User: The target is UPF0102 protein CA_C1763 from Clostridium acetobutylicum, and the binder is a nanobody.

Target: MHRLNKKAGDYGEKAAEIYLKKSGYTILNRNFRCFLGEVDIIAKNKDYITFVEVKSRWSDTYGLPCEAVNYRKKLKIYRTAKYYIASKSLINYNFRFDVIEVILNHQNDSYDLKFIENAFQI

Starting design: ELQLVESGGGLVQAGGSLTVSCAASGRSIRNFVLGWSRQAPGKERELVAVIDNEGDTWYADTVKGRFTISRDNAKNTLYLQMNSLKPEDTAMYYCAANSLDKADDEYWGQGTQVTVSG

Predicted complex (target, then binder):
Amino acid sequence: MHRLNKKAGDYGEKAAEIYLKKSGYTILNRNFRCFLGEVDIIAKNKDYITFVEVKSRWSDTYGLPCEAVNYRKKLKIYRTAKYYIASKSLINYNFRFDVIEVILNHQNDSYDLKFIENAFQI
Amino acid sequence: ELQLVESGGGLVQAGGSLTVSCAASGRSIRNFVLGWSRQAPGKERELVAVIDNEGDTWYADTVKGRFTISRDNAKNTLYLQMNSLKPEDTAMYYCAANSLDKADDEYWGQGTQVTVSG
């Protein structure tokens, strides 16, 4: 079992939530799941609701977080969002899909965060 | 509240066809998004097909063109017609339903086994 990868994701999602709250977003859901898929964070700011994918990596790990949201993942997020919107009657909002990249540092418990608004469209 | 019971699974030869059904009871399926998922031994469950309350459909790439999802709201039943079956389609097939009236109102059936030989 690989507990290290789980911890990176947990820390990254906490960092993303804190960042969004400080940036004026209201967190509507965390880790929303249904048979259609899942969304890491759902948040609201003014007349926008955003469906946020959080990508976390340790600073010493190969690969770039910005390459991680593939077509299958985009589809899962989109159909989960469509269901969430309908089931919550959120038809009067504008909708957006965002990505938050978090690079975590083992040595000092710091992180770098990049918020990519409107990272993809459906 | 909503109960889902799959049927129609069985053993079929590669290249063959099979229809699986999902009978719903307790509530009308009219205001539900419905879907079929499958799980092969040792693998994670995967979504295969979806049909919403307006009849719009989605299919996984692995089954597109071979499988057809449909719903009959009057009979309270969901169907999956599977054509050109391959050994890779061998799995337990589950129906699922998400209520459009209430989030987190999700139901699953017990599953029906489809086995494709050859």

What is the site like?

Expert: It combines the target's hydrophobic loop residues F35 and L36 with a helical surface bearing R79, K82 and Y83. Numbering is sequential along each chain. All structures and outcomes here are computed, not measured.

User: Are G35F and N98V predicted to weaken binding?

Expert: Yes, greatly. In the starting binder, G35 in CDR1 grazes target F35, and N98 in CDR3 rests against target F35 and Y83. The variant cannot be placed reliably, so the start remains the working design.

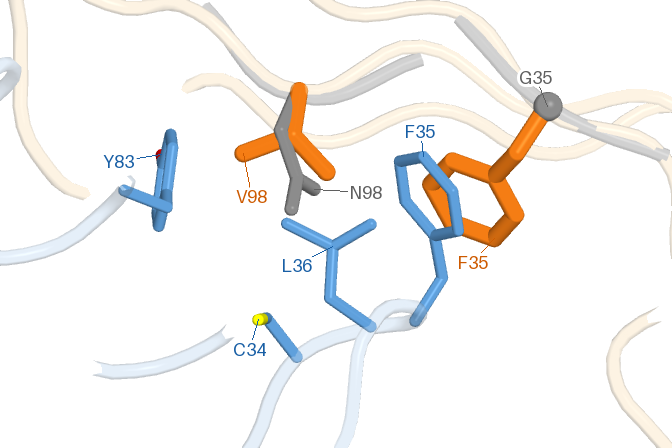
G35F and N98V overlaid on the earlier pose, with old side chains gray, new ones orange and target F35 and Y83 blue. Dashes in these pictures mark polar contacts in a single prediction; a bond that most other predictions lack is treated as absent in the text.

User: How do A96F and N98I alter recognition?

Expert: Predicted recognition worsens sharply. Both CDR3 positions originally meet target F35. Phenylalanine may crowd the space alanine fits, though no dependable pose shows this.

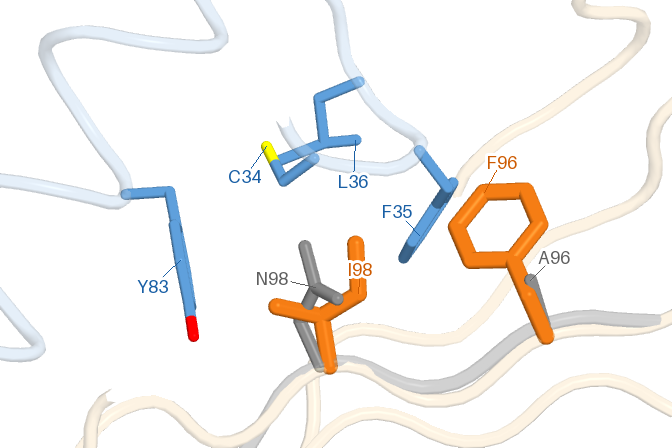
A96F and N98I overlaid on the earlier pose near target F35 and Y83.

User: Might V33M with S99D bind more poorly?

Expert: Yes, poorer binding is expected. V33 in CDR1 contacts target L36, and the backbone of S99 in CDR3 hydrogen-bonds to target Y83. The replacements' contacts are uncertain.

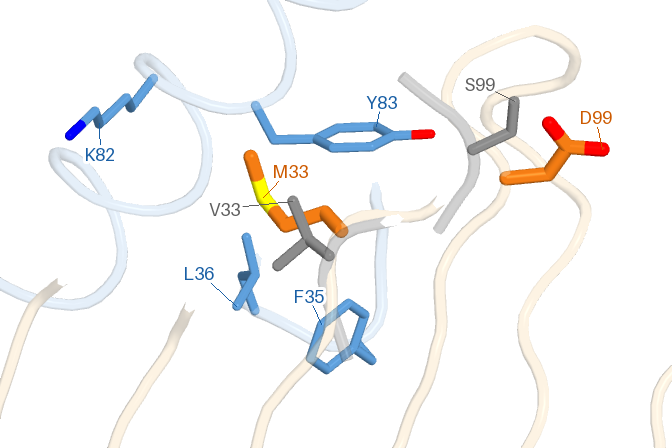
V33M and S99D with target L36 and Y83.

User: What is the impact of L34V and D105R?

Expert: Predicted binding strength falls steeply. L34 in CDR1 only brushes target F35, as D105 in CDR3 does target Y83. These slight contacts do not explain the loss.

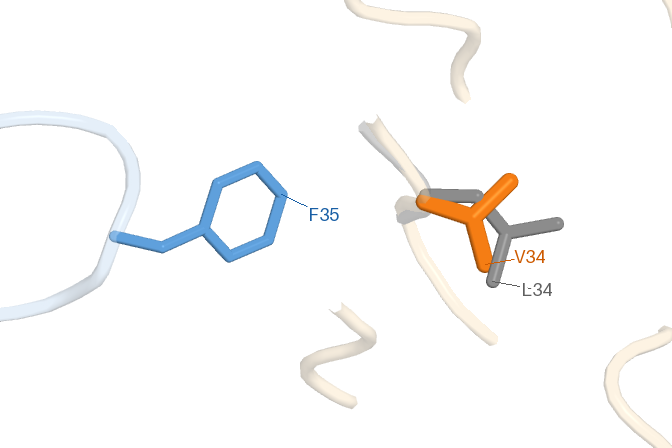
L34V overlaid on the earlier pose near target F35.

User: Do V33L and A96I make a weaker binder?

Expert: Yes, much weaker in the prediction, with no trustworthy pose. Both substitutions enlarge hydrophobic side chains already touching target L36 or F35, so room may be limited.

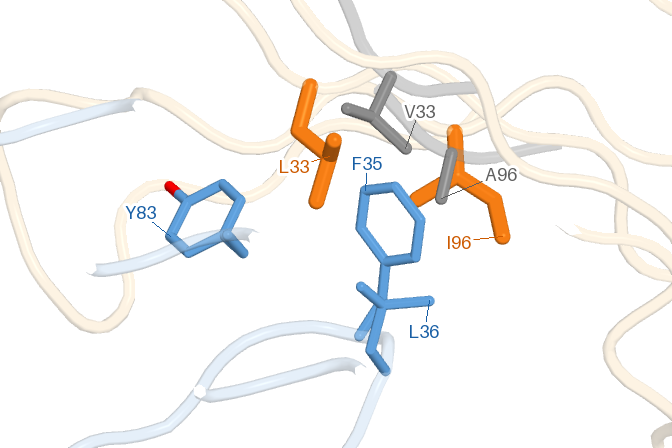
V33L and A96I with target F35, L36 and Y83.

User: How do L100H and D105E affect recognition?

Expert: Modelled recognition is far worse. L100 in CDR3 lies against target Y83, which binder D105 hardly reaches. The more polar histidine may cover that ring less well, but the new geometry is unresolved.

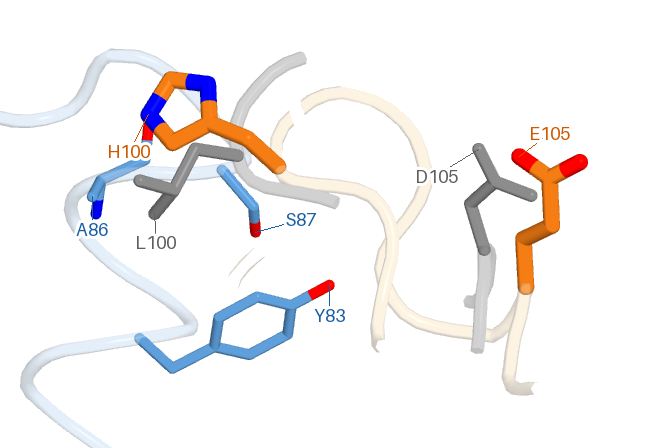
L100H and D105E with target Y83, A86 and S87.

User: Might K102Q with E106Q bind more poorly?

Expert: Yes, far poorer binding is expected. In CDR3, K102 skims target Y83 and S87, while E106 contacts target C34 and hydrogen-bonds to the target's F35 backbone. Both charges go, and without a reliable pose the cause stays open.

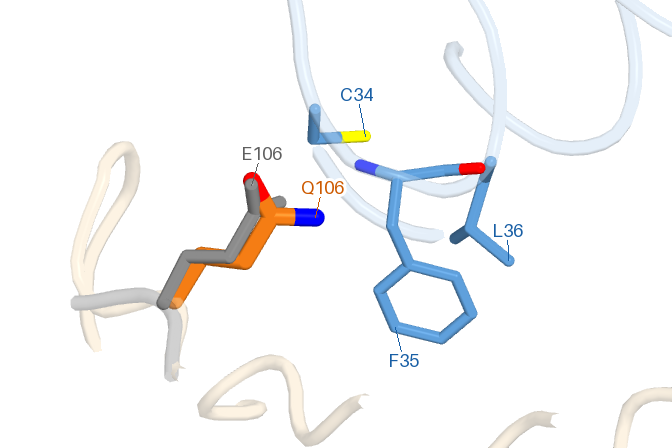
E106Q overlaid on the earlier pose near target C34 and F35.

User: What do L34R and V50W do to binding strength?

Expert: It is predicted to drop greatly. Binder L34 grazes target F35, and V50 in CDR2 meets target L36. Added charge or bulk near this hydrophobic loop could explain why no clear pose emerges.

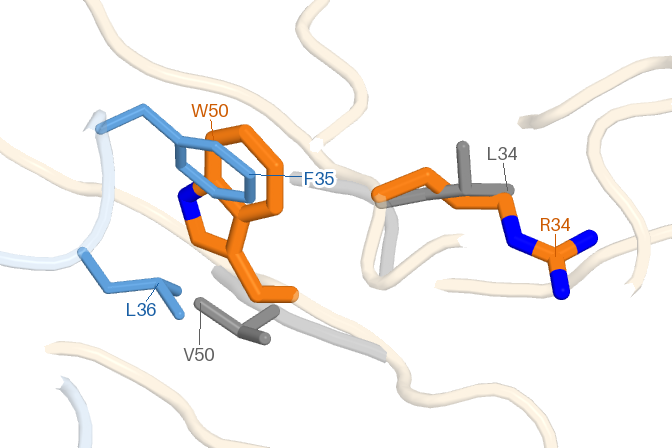
L34R and V50W overlaid on the earlier pose near target F35 and L36.

User: Do N98R and S99F weaken binding?

Expert: Yes, the predicted loss is large. These larger side chains may disturb the CDR3 stretch that meets target F35 and Y83, although their placement is uncertain. The working design is still the start.

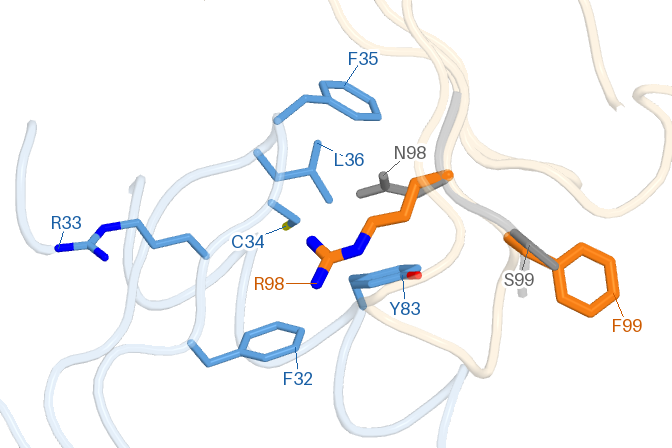
N98R and S99F overlaid on the earlier pose near target F35 and Y83.

User: How do D52F and K102D alter recognition?

Expert: Predicted recognition improves, and both enter the working design. In CDR2, D52 scarcely reaches target K82, whereas F52 nestles against target L36, K82 and Y83. Its ring plausibly bridges nonpolar surfaces of the loop and helix. Binder V33 adds contacts with target F35 and Y83, and binder E54 forms a salt bridge with target K82. Binder D102 only brushes target Y83, but this step cannot separate the two substitutions.

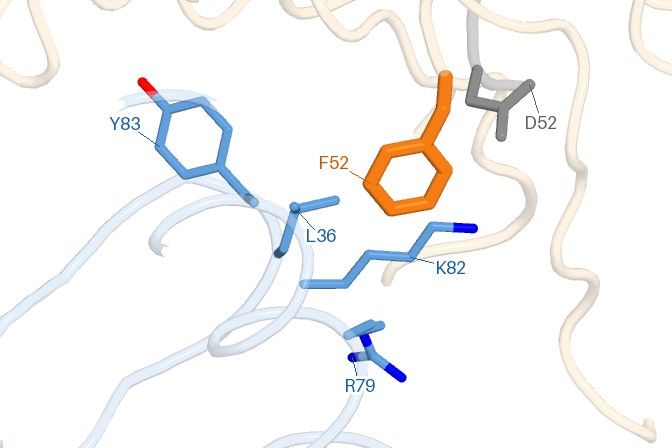
D52F with target L36, K82 and Y83.

User: Might V33D with F52M bind more poorly?

Expert: Yes, much poorer binding is expected, with no settled pose. Binder V33 and F52 share target L36 and Y83. Burying a charge there, losing the ring, or both could be costly.

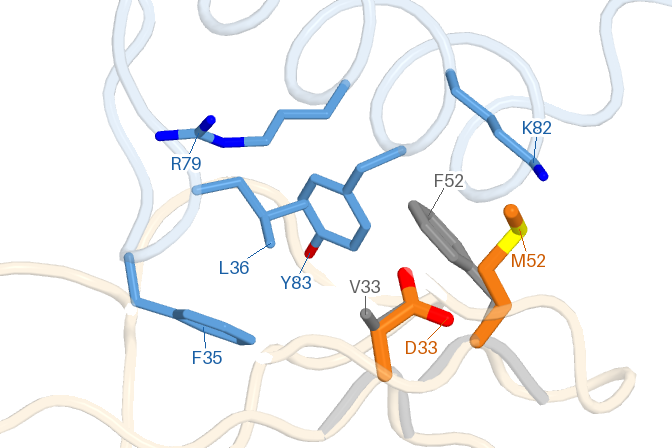
V33D and F52M overlaid on the earlier pose near target F35, L36 and Y83.

User: What is the impact of V33L and N98Q?

Expert: Computed binding strength decreases sharply. Binder L33 keeps valine's partners, and Q98 reaches target C34 as well as F35 and Y83. However, binder L100 loses target A86, and binder E106 loses target C34. The longer side chains may displace CDR3.

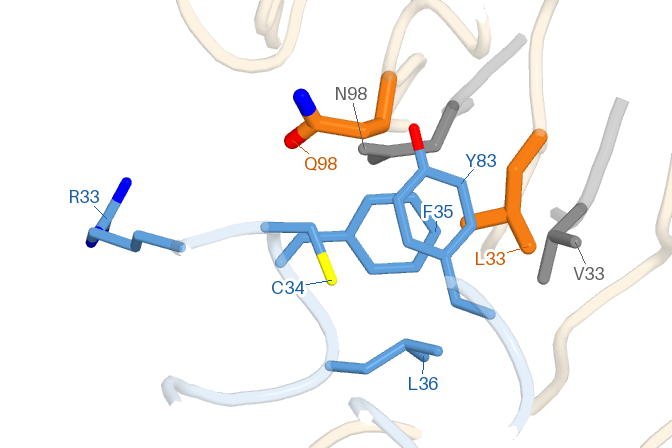
V33L and N98Q with target C34, F35, L36 and Y83.

User: Do W58G and E106F make a weaker binder?

Expert: Yes, far weaker by prediction. The step removes the CDR2 tryptophan lying against target R79 and the glutamate that hydrogen-bonds to the target's F35 backbone. What replaces those contacts is unclear.

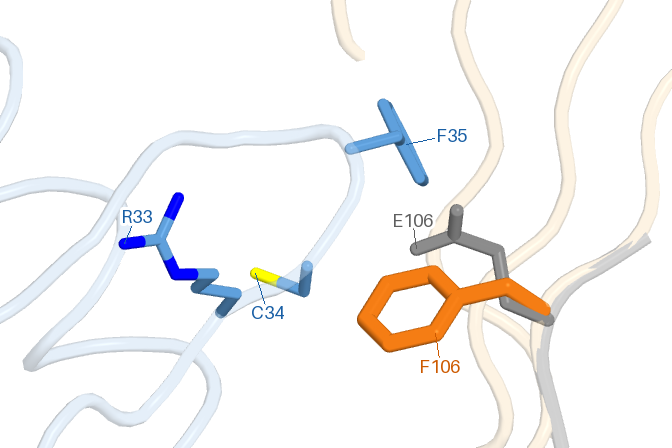
E106F overlaid on the earlier pose near target R33, C34 and F35.

User: How do W58D and E106V affect recognition?

Expert: Modelled recognition improves, and both are kept. Binder D58 forms a salt bridge with target R79, suggesting that an opposite charge suits this arginine. Hydrogen bonds appear from the binder's Y59 backbone, D61 and N98 to target R79, Y71 and Y83, respectively.

These gains apparently outweigh the losses. Binder V106 merely grazes target F35, giving up the hydrogen bond and the contact with target C34. Binder V33 and F52 lose target L36, and framework L47 loses target F35.

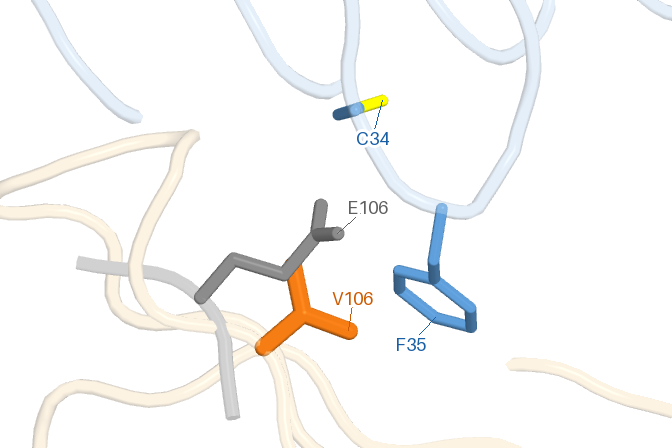
E106V with target C34 and F35.

User: Might G35E with L100M bind more poorly?

Expert: Yes, far poorer binding is expected. Glutamate brings charge near the target's F35 ring, while methionine replaces a leucine covering target Y83, A86 and S87. Either could hurt, and the pose is too uncertain to say which.

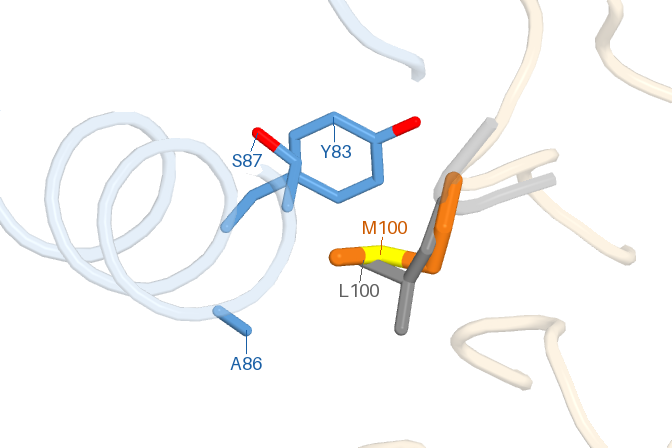
L100M overlaid on the earlier pose near target Y83, A86 and S87.

User: What do V33A and F52Y do to binding strength?

Expert: It falls greatly in the prediction, leaving no dependable pose. Alanine may give up valine's contact with target F35 and Y83, and tyrosine's hydroxyl may fit poorly beside target K82 and Y83.

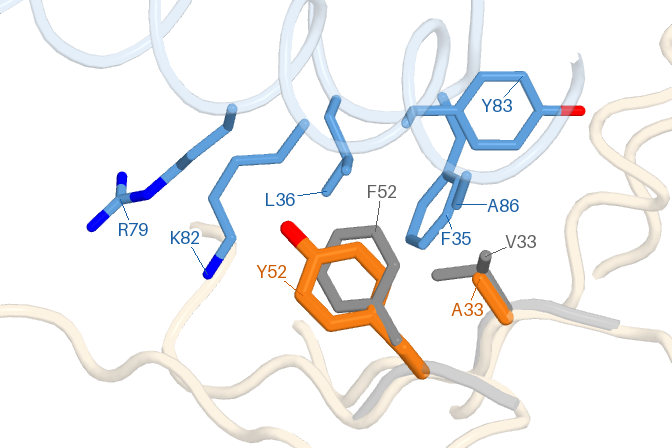
V33A and F52Y overlaid on the earlier pose near target F35, K82 and Y83.

User: Do G35L and E54T weaken binding?

Expert: No, predicted binding is stronger, and both are kept. Binder L35 presses against target F35, which glycine hardly reaches, probably filling a hydrophobic gap. Binder V106 also settles against that ring, while binder L47 loses target L36. Binder position 54 has no steady contact just before or after this step, though its substitution may still contribute.

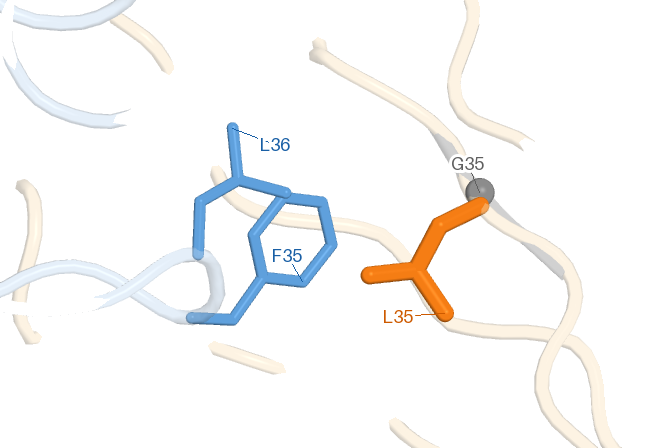
G35L with target F35 and L36.

User: Which design is best overall?

Expert: The one carrying G35L, D52F, E54T, W58D, K102D and E106V. It is predicted to bind far better than the start, with a confidently modelled interface.

Final design: ELQLVESGGGLVQAGGSLTVSCAASGRSIRNFVLLWSRQAPGKERELVAVIFNTGDTDYADTVKGRFTISRDNAKNTLYLQMNSLKPEDTAMYYCAANSLDDADDVYWGQGTQVTVSG

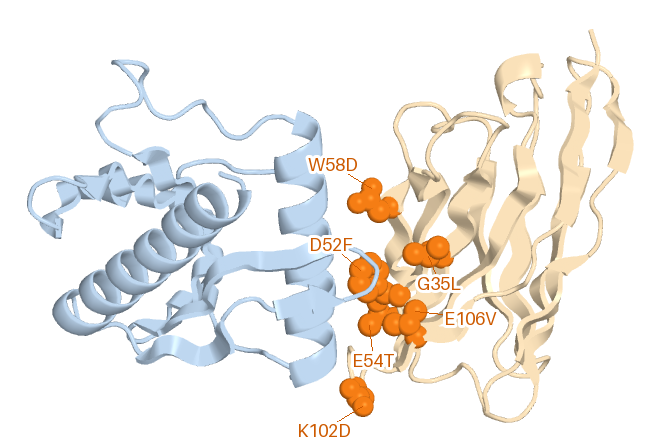
The final complex, with the target pale blue, the binder pale orange and side chains that differ from the start as orange spheres.

User: What does this target want from a binder?

Expert: The predictions favor a close hydrophobic fit around target F35, supplied by binder V33, L35, A96 and V106. Binder V50 and aromatic F52 cover target L36, while F52, L100 and A103 meet target Y83. Compact, polar N98 in the binder hydrogen-bonds to target Y83 and the F35 backbone, and the binder's S99 backbone also holds target Y83. The target's basic R79 and K82 pair with acidic binder D58 and D56, respectively.

The predictions disfavor variants with extra bulk at binder positions 33, 50, 96 or 98, charge at 33 through 35, or replacements for F52 or L100. Because the substitutions come in pairs, each single-position preference remains an inference.